# Recognizing a strand edge and its neighbours on a DUF2188 domain

The edge of a β-strand offers backbone hydrogen bonds, but a partner must also accommodate the side chains around it. On this DUF2188 domain-containing protein from Gammaproteobacteria, the site combines a strand, a helix and a loop, mixing acidic groups with nonpolar surface. The binder is a nanobody. All structures here are computed models, and all binding outcomes are predictions rather than measurements.

Target: MRFICEIGSDEHLVEADTFEAAAEAAARAHADVRGEAGGSYTVKVSEANEADFPLVSGEDYQVRLGD

Starting nanobody: EVQLVESGGGLVQAGGSLRLFCAASGFTSRDFTMAWLRQAPGKRREWVADISSGGIASYADSVKDRFTISRDNAKNTVSLQMNSLKPEDTAIYFCARRERIPYPGGPGVWRLSDYWGQGTQVTVSS

Predicted starting complex, target first:
Amino acid sequence: MRFICEIGSDEHLVEADTFEAAAEAAARAHADVRGEAGGSYTVKVSEANEADFPLVSGEDYQVRLGD
Amino acid sequence: EVQLVESGGGLVQAGGSLRLFCAASGFTSRDFTMAWLRQAPGKRREWVADISSGGIASYADSVKDRFTISRDNAKNTVSLQMNSLKPEDTAIYFCARRERIPYPGGPGVWRLSDYWGQGTQVTVSS
């Protein structure tokens, strides 16, 4: 499945099996690019349509990444 | 240079109709899924409709059965026919295409970047 994951003002497209897995993958990628060792991230996750836009309003997931 | 230019907006009474147009240049729009989005004052940008390269249309629930997206590949344009308009349809409407930017962290995750125009204002009075 494809998901749109929003973290702050950044949007990501993620291929994952579940909403939770998508949130974790997006948070990891977001943190890695920013050089952040870890932390708590709020990720809004929606299923993606064919245009890579959210189909509906997303749900928030809290993701904690280790130090 | 990729450009998208929206037109056709205006002021209309509730229950009325408008047709929006999107002129694409710098790329062949039929090779992409093209979308209409809208943004009302104080709200987030919201997906309205899209049309695939194969001509398959999809719609947000709030506009289903009232709006019709279509494309004219010969003119490199996409249009949005809006019927039975409601005051809650008031927004700036954008034609858009998204681009996937590869992520250094590996396959299966992309950052998204948008191509969209300046928008066209639609105002529906009650």

Numbering is sequential along each chain and follows no antibody scheme. The nanobody's CDR3 pairs with target strand E11–E15 and reaches the helix at A29 and V33, while CDR1, CDR2 and the framework meet target loop N49–F53. Each design is made from, and compared with, the best so far, called the template.

## The target loop and helix

The first design is D50L/S58D, both in CDR2. D50 hydrogen-bonds to target N49 and rests against A51, while S58 has no steady contact. Relative to the template, the pair makes a better predicted binder and is carried forward. L50 trades the hydrogen bond for packing across target N49, E50 and A51, and D58 makes no lasting contact. Broader packing may help, but neither substitution is isolated.

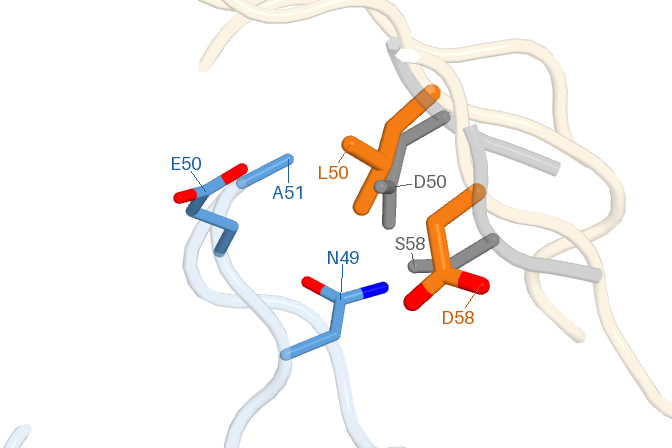
D50L/S58D near target N49, E50 and A51, with old side chains gray, new ones orange and target residues blue. In every panel, a dashed line is a polar contact in that particular model; the text follows the consensus of the predictions, so the two can differ.

G106Y replaces a CDR3 glycine that has no steady partner. The design is predicted to bind about as tightly as the template, which stays unchanged. Y106 lies against target R28, A29 and D32 and hydrogen-bonds to D32. These added contacts do not explain the neutral result.

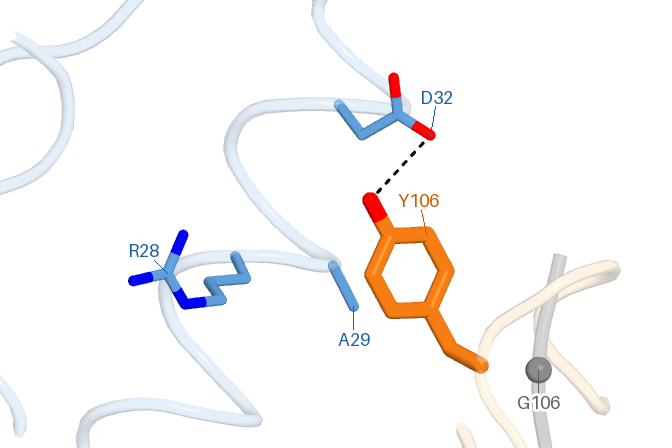
G106Y with target R28, A29 and D32.

T33S removes a methyl group from a CDR1 residue touching target A51. Predicted affinity improves, and S33 joins the template. Serine keeps that contact and adds a hydrogen bond to the backbone of target E50, perhaps because the smaller side chain positions its hydroxyl more freely.

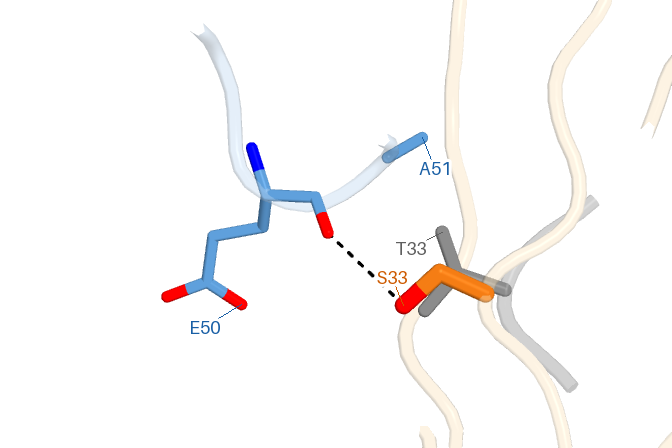
T33S with target E50 and A51.

## CDR3 between strand and helix

R100Q/R111L/L112R alters three CDR3 residues. R100 forms a salt bridge with target D52, touches L13 and sits near the like-charged R2. Binder R111 grazes target E11 and H12, while L112 covers E11–L13 and pairs with the E11 backbone. Modelling suggests far poorer binding, and no reliable complex emerges. Loss of the salt bridge or of leucine's nonpolar packing could be responsible.

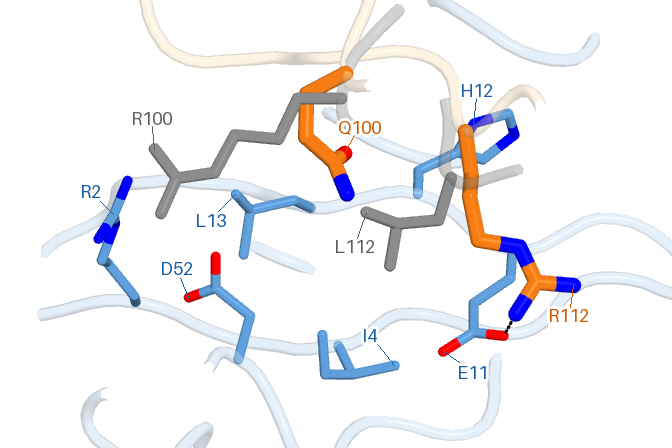
R100Q and L112R with target R2, I4, E11–L13 and D52.

In Y103I/V109I, the original tyrosine hydrogen-bonds to target H12 and contacts H12, A29 and V33, and the valine rests on target V14. The modelled interface is far less stable. With no dependable binding geometry, this design alone cannot apportion the loss.

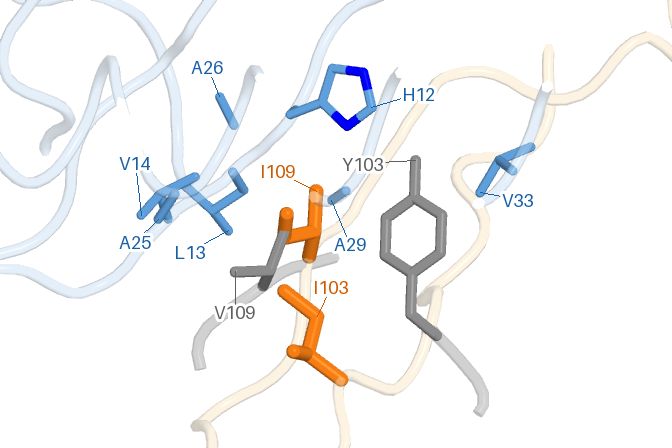
Y103I/V109I with target H12, V14, A25, A29 and V33.

Y103I alone replaces the same tyrosine between target strand and helix. It makes a poorer predicted binder than the template. I103 only brushes target H12 and A29, probably because it lacks the ring's reach and hydroxyl. The milder loss implies that V109I contributes to the preceding result.

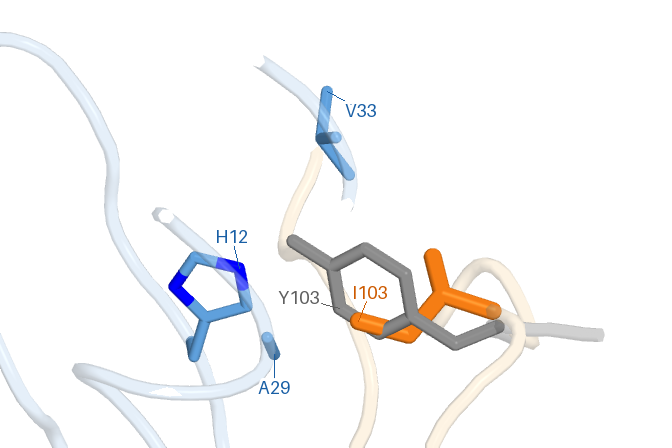
Y103I with target H12, A29 and V33.

## The strand edge and the acidic loop

R98T/R100E/L112Y changes both arginines that meet target D52, along with the leucine on the strand. R98 forms a salt bridge with target E11, hydrogen-bonds to the D52 backbone and lies against D52 and F53. The design is expected to bind far more loosely, and its placement is uncertain. Removing two positive charges and adding a negative one plausibly clashes with this acidic patch, though the tyrosine may also matter.

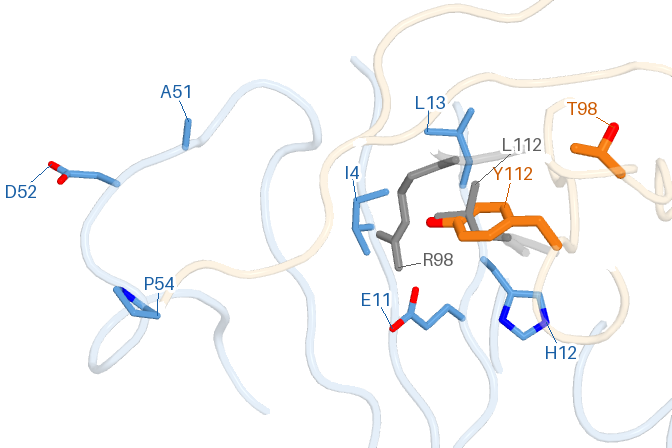
R98T and L112Y with target I4, E11–L13, A51 and D52.

L50Q/S52V/G108S spans CDR2 and CDR3. L50 covers target N49–A51, S52 skims target E50, and G108 pairs with the target backbone at E15. Predicted affinity is severely compromised. Q50 hydrogen-bonds to target N49 and A51, V52 meets E50, and S108 keeps the backbone bond. However, framework W47 loses target N49 and L55, and binder A96 loses target F53, suggesting a shifted fit that outweighs the local gains.

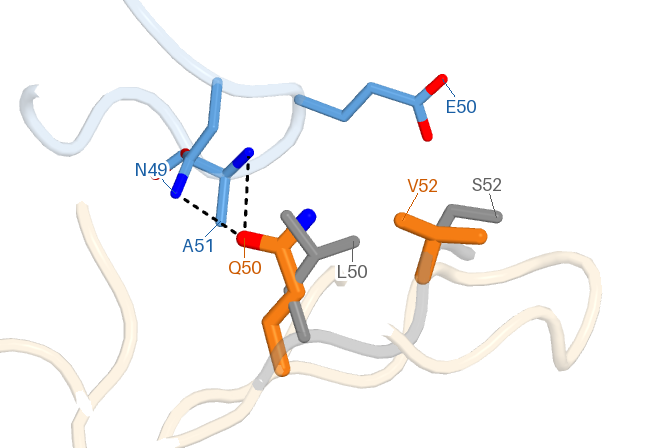
L50Q and S52V with target N49, E50 and A51.

G108P/L112G changes the residues at either end of the strand pairing, opposite target E15 and E11. Modelling suggests much poorer binding and yields no trustworthy arrangement. Proline has no amide hydrogen to donate, and glycine has no side chain to pack, so either could undermine the pairing.

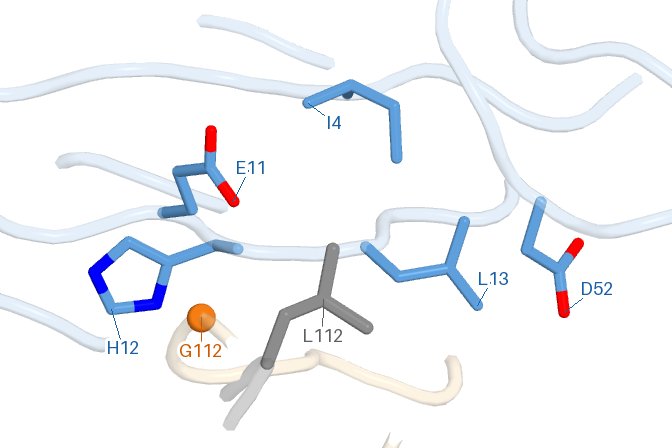
L112G with target I4, E11–L13 and D52.

S33N/V109L/W110Q replaces the serine at target E50 and A51, the valine on target V14, and a tryptophan that pairs with the target's L13 backbone while covering L13 and E15. The computed interface is far less stable. N33 preserves serine's contacts and L109 additionally reaches target A29, but Q110 retains only the backbone bond. Binder W47 and L50 also lose contacts. The missing indole is one plausible cause.

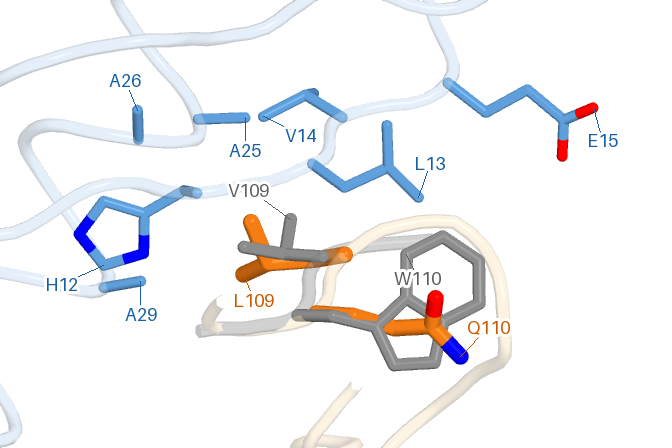
V109L and W110Q with target L13–E15, A25 and A29.

R98G removes the side chain linking target E11, D52 and F53. Relative to the template, it makes a far poorer predicted binder, with no well-defined complex. As a single substitution, it shows that R98 matters, probably by tying the target's strand and loop to the binder, although glycine may also loosen CDR3.

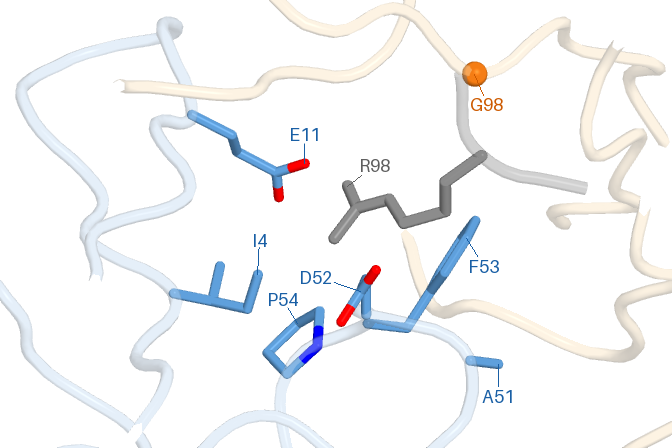
R98G with target E11, A51, D52 and F53.

S52N/W110H/L112R changes the serine near target E50 and the two nonpolar residues that share target L13. Binding is predicted to be much looser, and the new contacts cannot be assigned reliably. A smaller, more polar ring and a charged replacement for leucine probably cover the strand poorly.

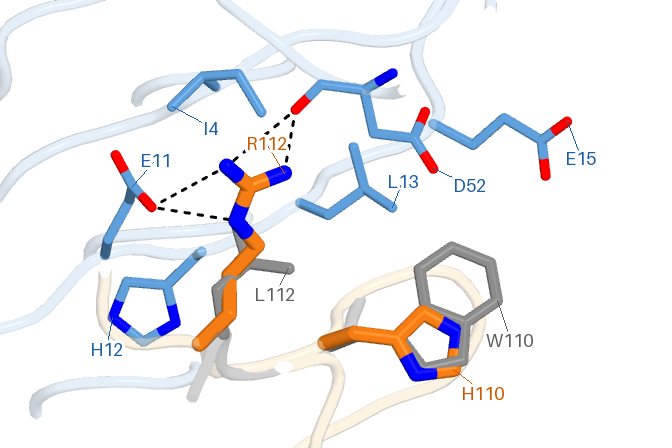
W110H and L112R with target I4, E11–L13, E15 and D52.

## The helix face and CDR2

L50D/Y103I/G106Y replaces the leucine on target N49–A51, the tyrosine at target H12, A29 and V33, and a glycine without steady contacts. Predicted affinity improves, and all three substitutions enter the template. D50 hydrogen-bonds to target N49 and touches A51 and F53. I103 makes only glancing contacts, while Y106 lies on target R28, A29 and D32, hydrogen-bonding to the last.

Binder S33 and S52 gain contacts with the target loop, while framework L37, R44 and W47 each lose one. Since Y103I alone is unfavourable and G106Y alone neutral, the effects may depend on each other, with Y106 taking over the hold on the helix. The share due to D50 is unresolved.

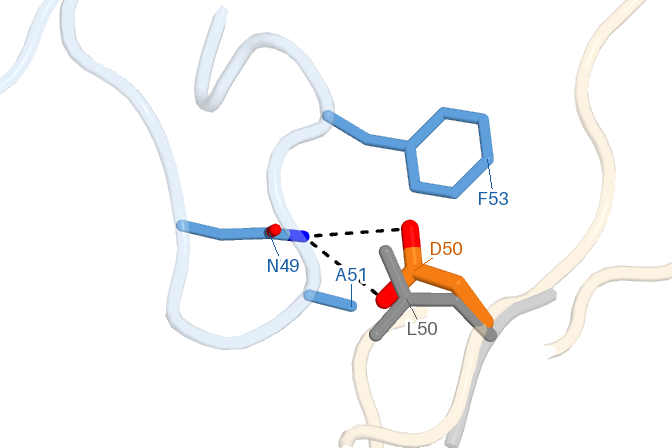
L50D with target N49, A51 and F53, the old binder laid onto the new pose.

## CDR3 side chains along the strand

R98V puts a short, branched residue in place of the arginine that engages target E11, D52 and F53. Modelling suggests far poorer binding. V98 still touches F53 but forms neither the salt bridge nor the hydrogen bond. Together with R98G, this argues that the position needs arginine's length and polar tip.

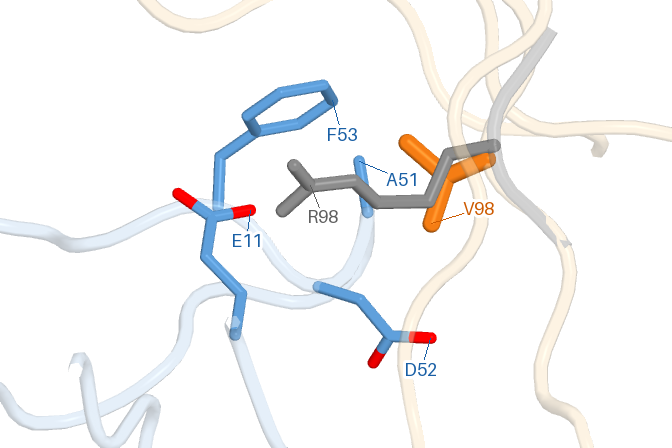
R98V with target E11, A51, D52 and F53.

V109W enlarges a residue now resting on target H12 and V14. The predicted interface is much less stable. W109 contacts target V14 and A25, but target E15 loses both its backbone bond to G108 and its packing with W110. The ring probably displaces this end of the pairing, consistent with the poor results of designs containing I109 or L109.

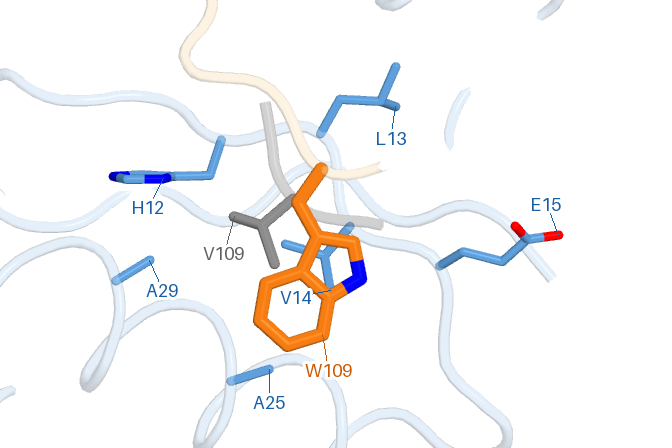
V109W with target H12–E15, A25 and A29.

W110D/L112F replaces the tryptophan over target L13 and E15 and the leucine over target I4 and E11–L13. The pair makes a poorer predicted binder than the template. D110 keeps only its backbone bond. F112 maintains the packing and reaches target D52, but its backbone bond to E11 is lost, as is the salt bridge from binder R100 to D52. Either substitution could account for the decline.

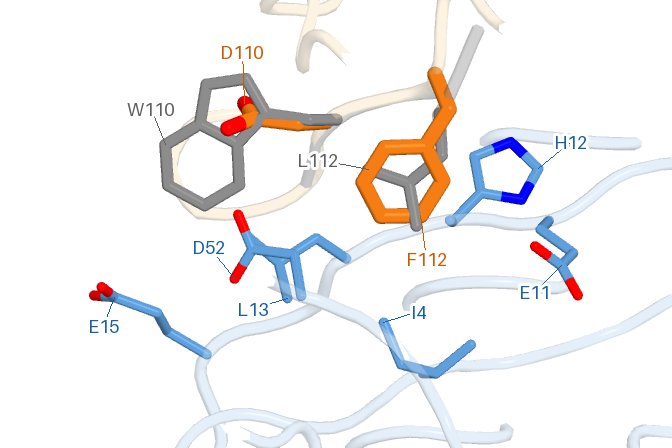
W110D/L112F with target I4, E11–L13, E15 and D52.

W110Y/S113K changes the same tryptophan and a serine with no steady partner. The design is expected to bind more loosely. Y110 preserves the backbone bond and packing at target L13 but no longer covers E15, and binder V109 loses target H12. K113 makes no lasting contact, so the smaller ring is a plausible cause, though it is not isolated.

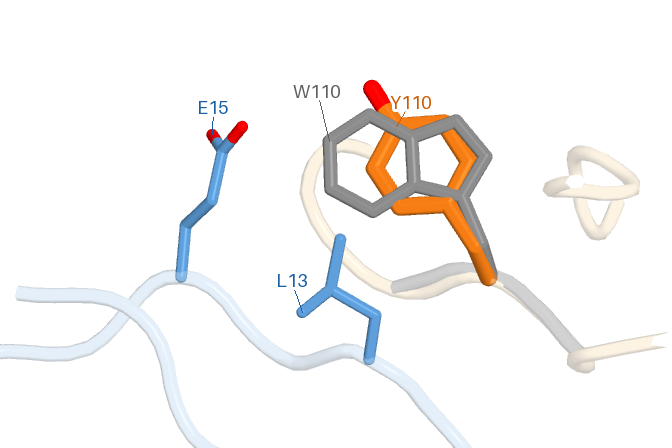
W110Y with target L13 and E15.

## The whole interface

The best design overall is the template produced by L50D/Y103I/G106Y. It differs from the start by T33S/S58D/Y103I/G106Y and is predicted to bind far better, with a confidently modelled interface in which D58 hydrogen-bonds to target N49.

Final nanobody: EVQLVESGGGLVQAGGSLRLFCAASGFTSRDFSMAWLRQAPGKRREWVADISSGGIADYADSVKDRFTISRDNAKNTVSLQMNSLKPEDTAIYFCARRERIPIPGYPGVWRLSDYWGQGTQVTVSS

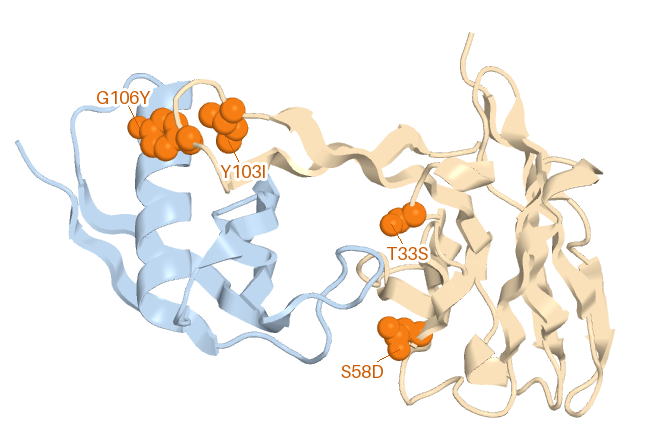
The final complex, with the target pale blue, the binder pale orange and side chains that differ from the start as orange spheres.

The predictions favour a CDR3 that pairs its backbone at 108, 110 and 112 with target E15, L13 and E11. Along this stretch they prefer glycine at 108, a compact valine at 109, a broad tryptophan ring at 110 and leucine at 112, although the evidence for all but 109 comes from combined substitutions. Arginine at 98 has the clearest support, joining target E11 to D52 and F53, and binder R100 plausibly assists through its salt bridge.

Around this core, the models favour a small hydroxyl side chain at 33 against the target loop and a tyrosine on the helix, best at 106 in the company of I103 and D50. Position 50 accommodates aspartate or leucine, depending on context. The changes to avoid are shortening and neutralizing R98, adding bulk at 109, shrinking the ring at 110, and replacing leucine's packing at 112 with a charge or a gap.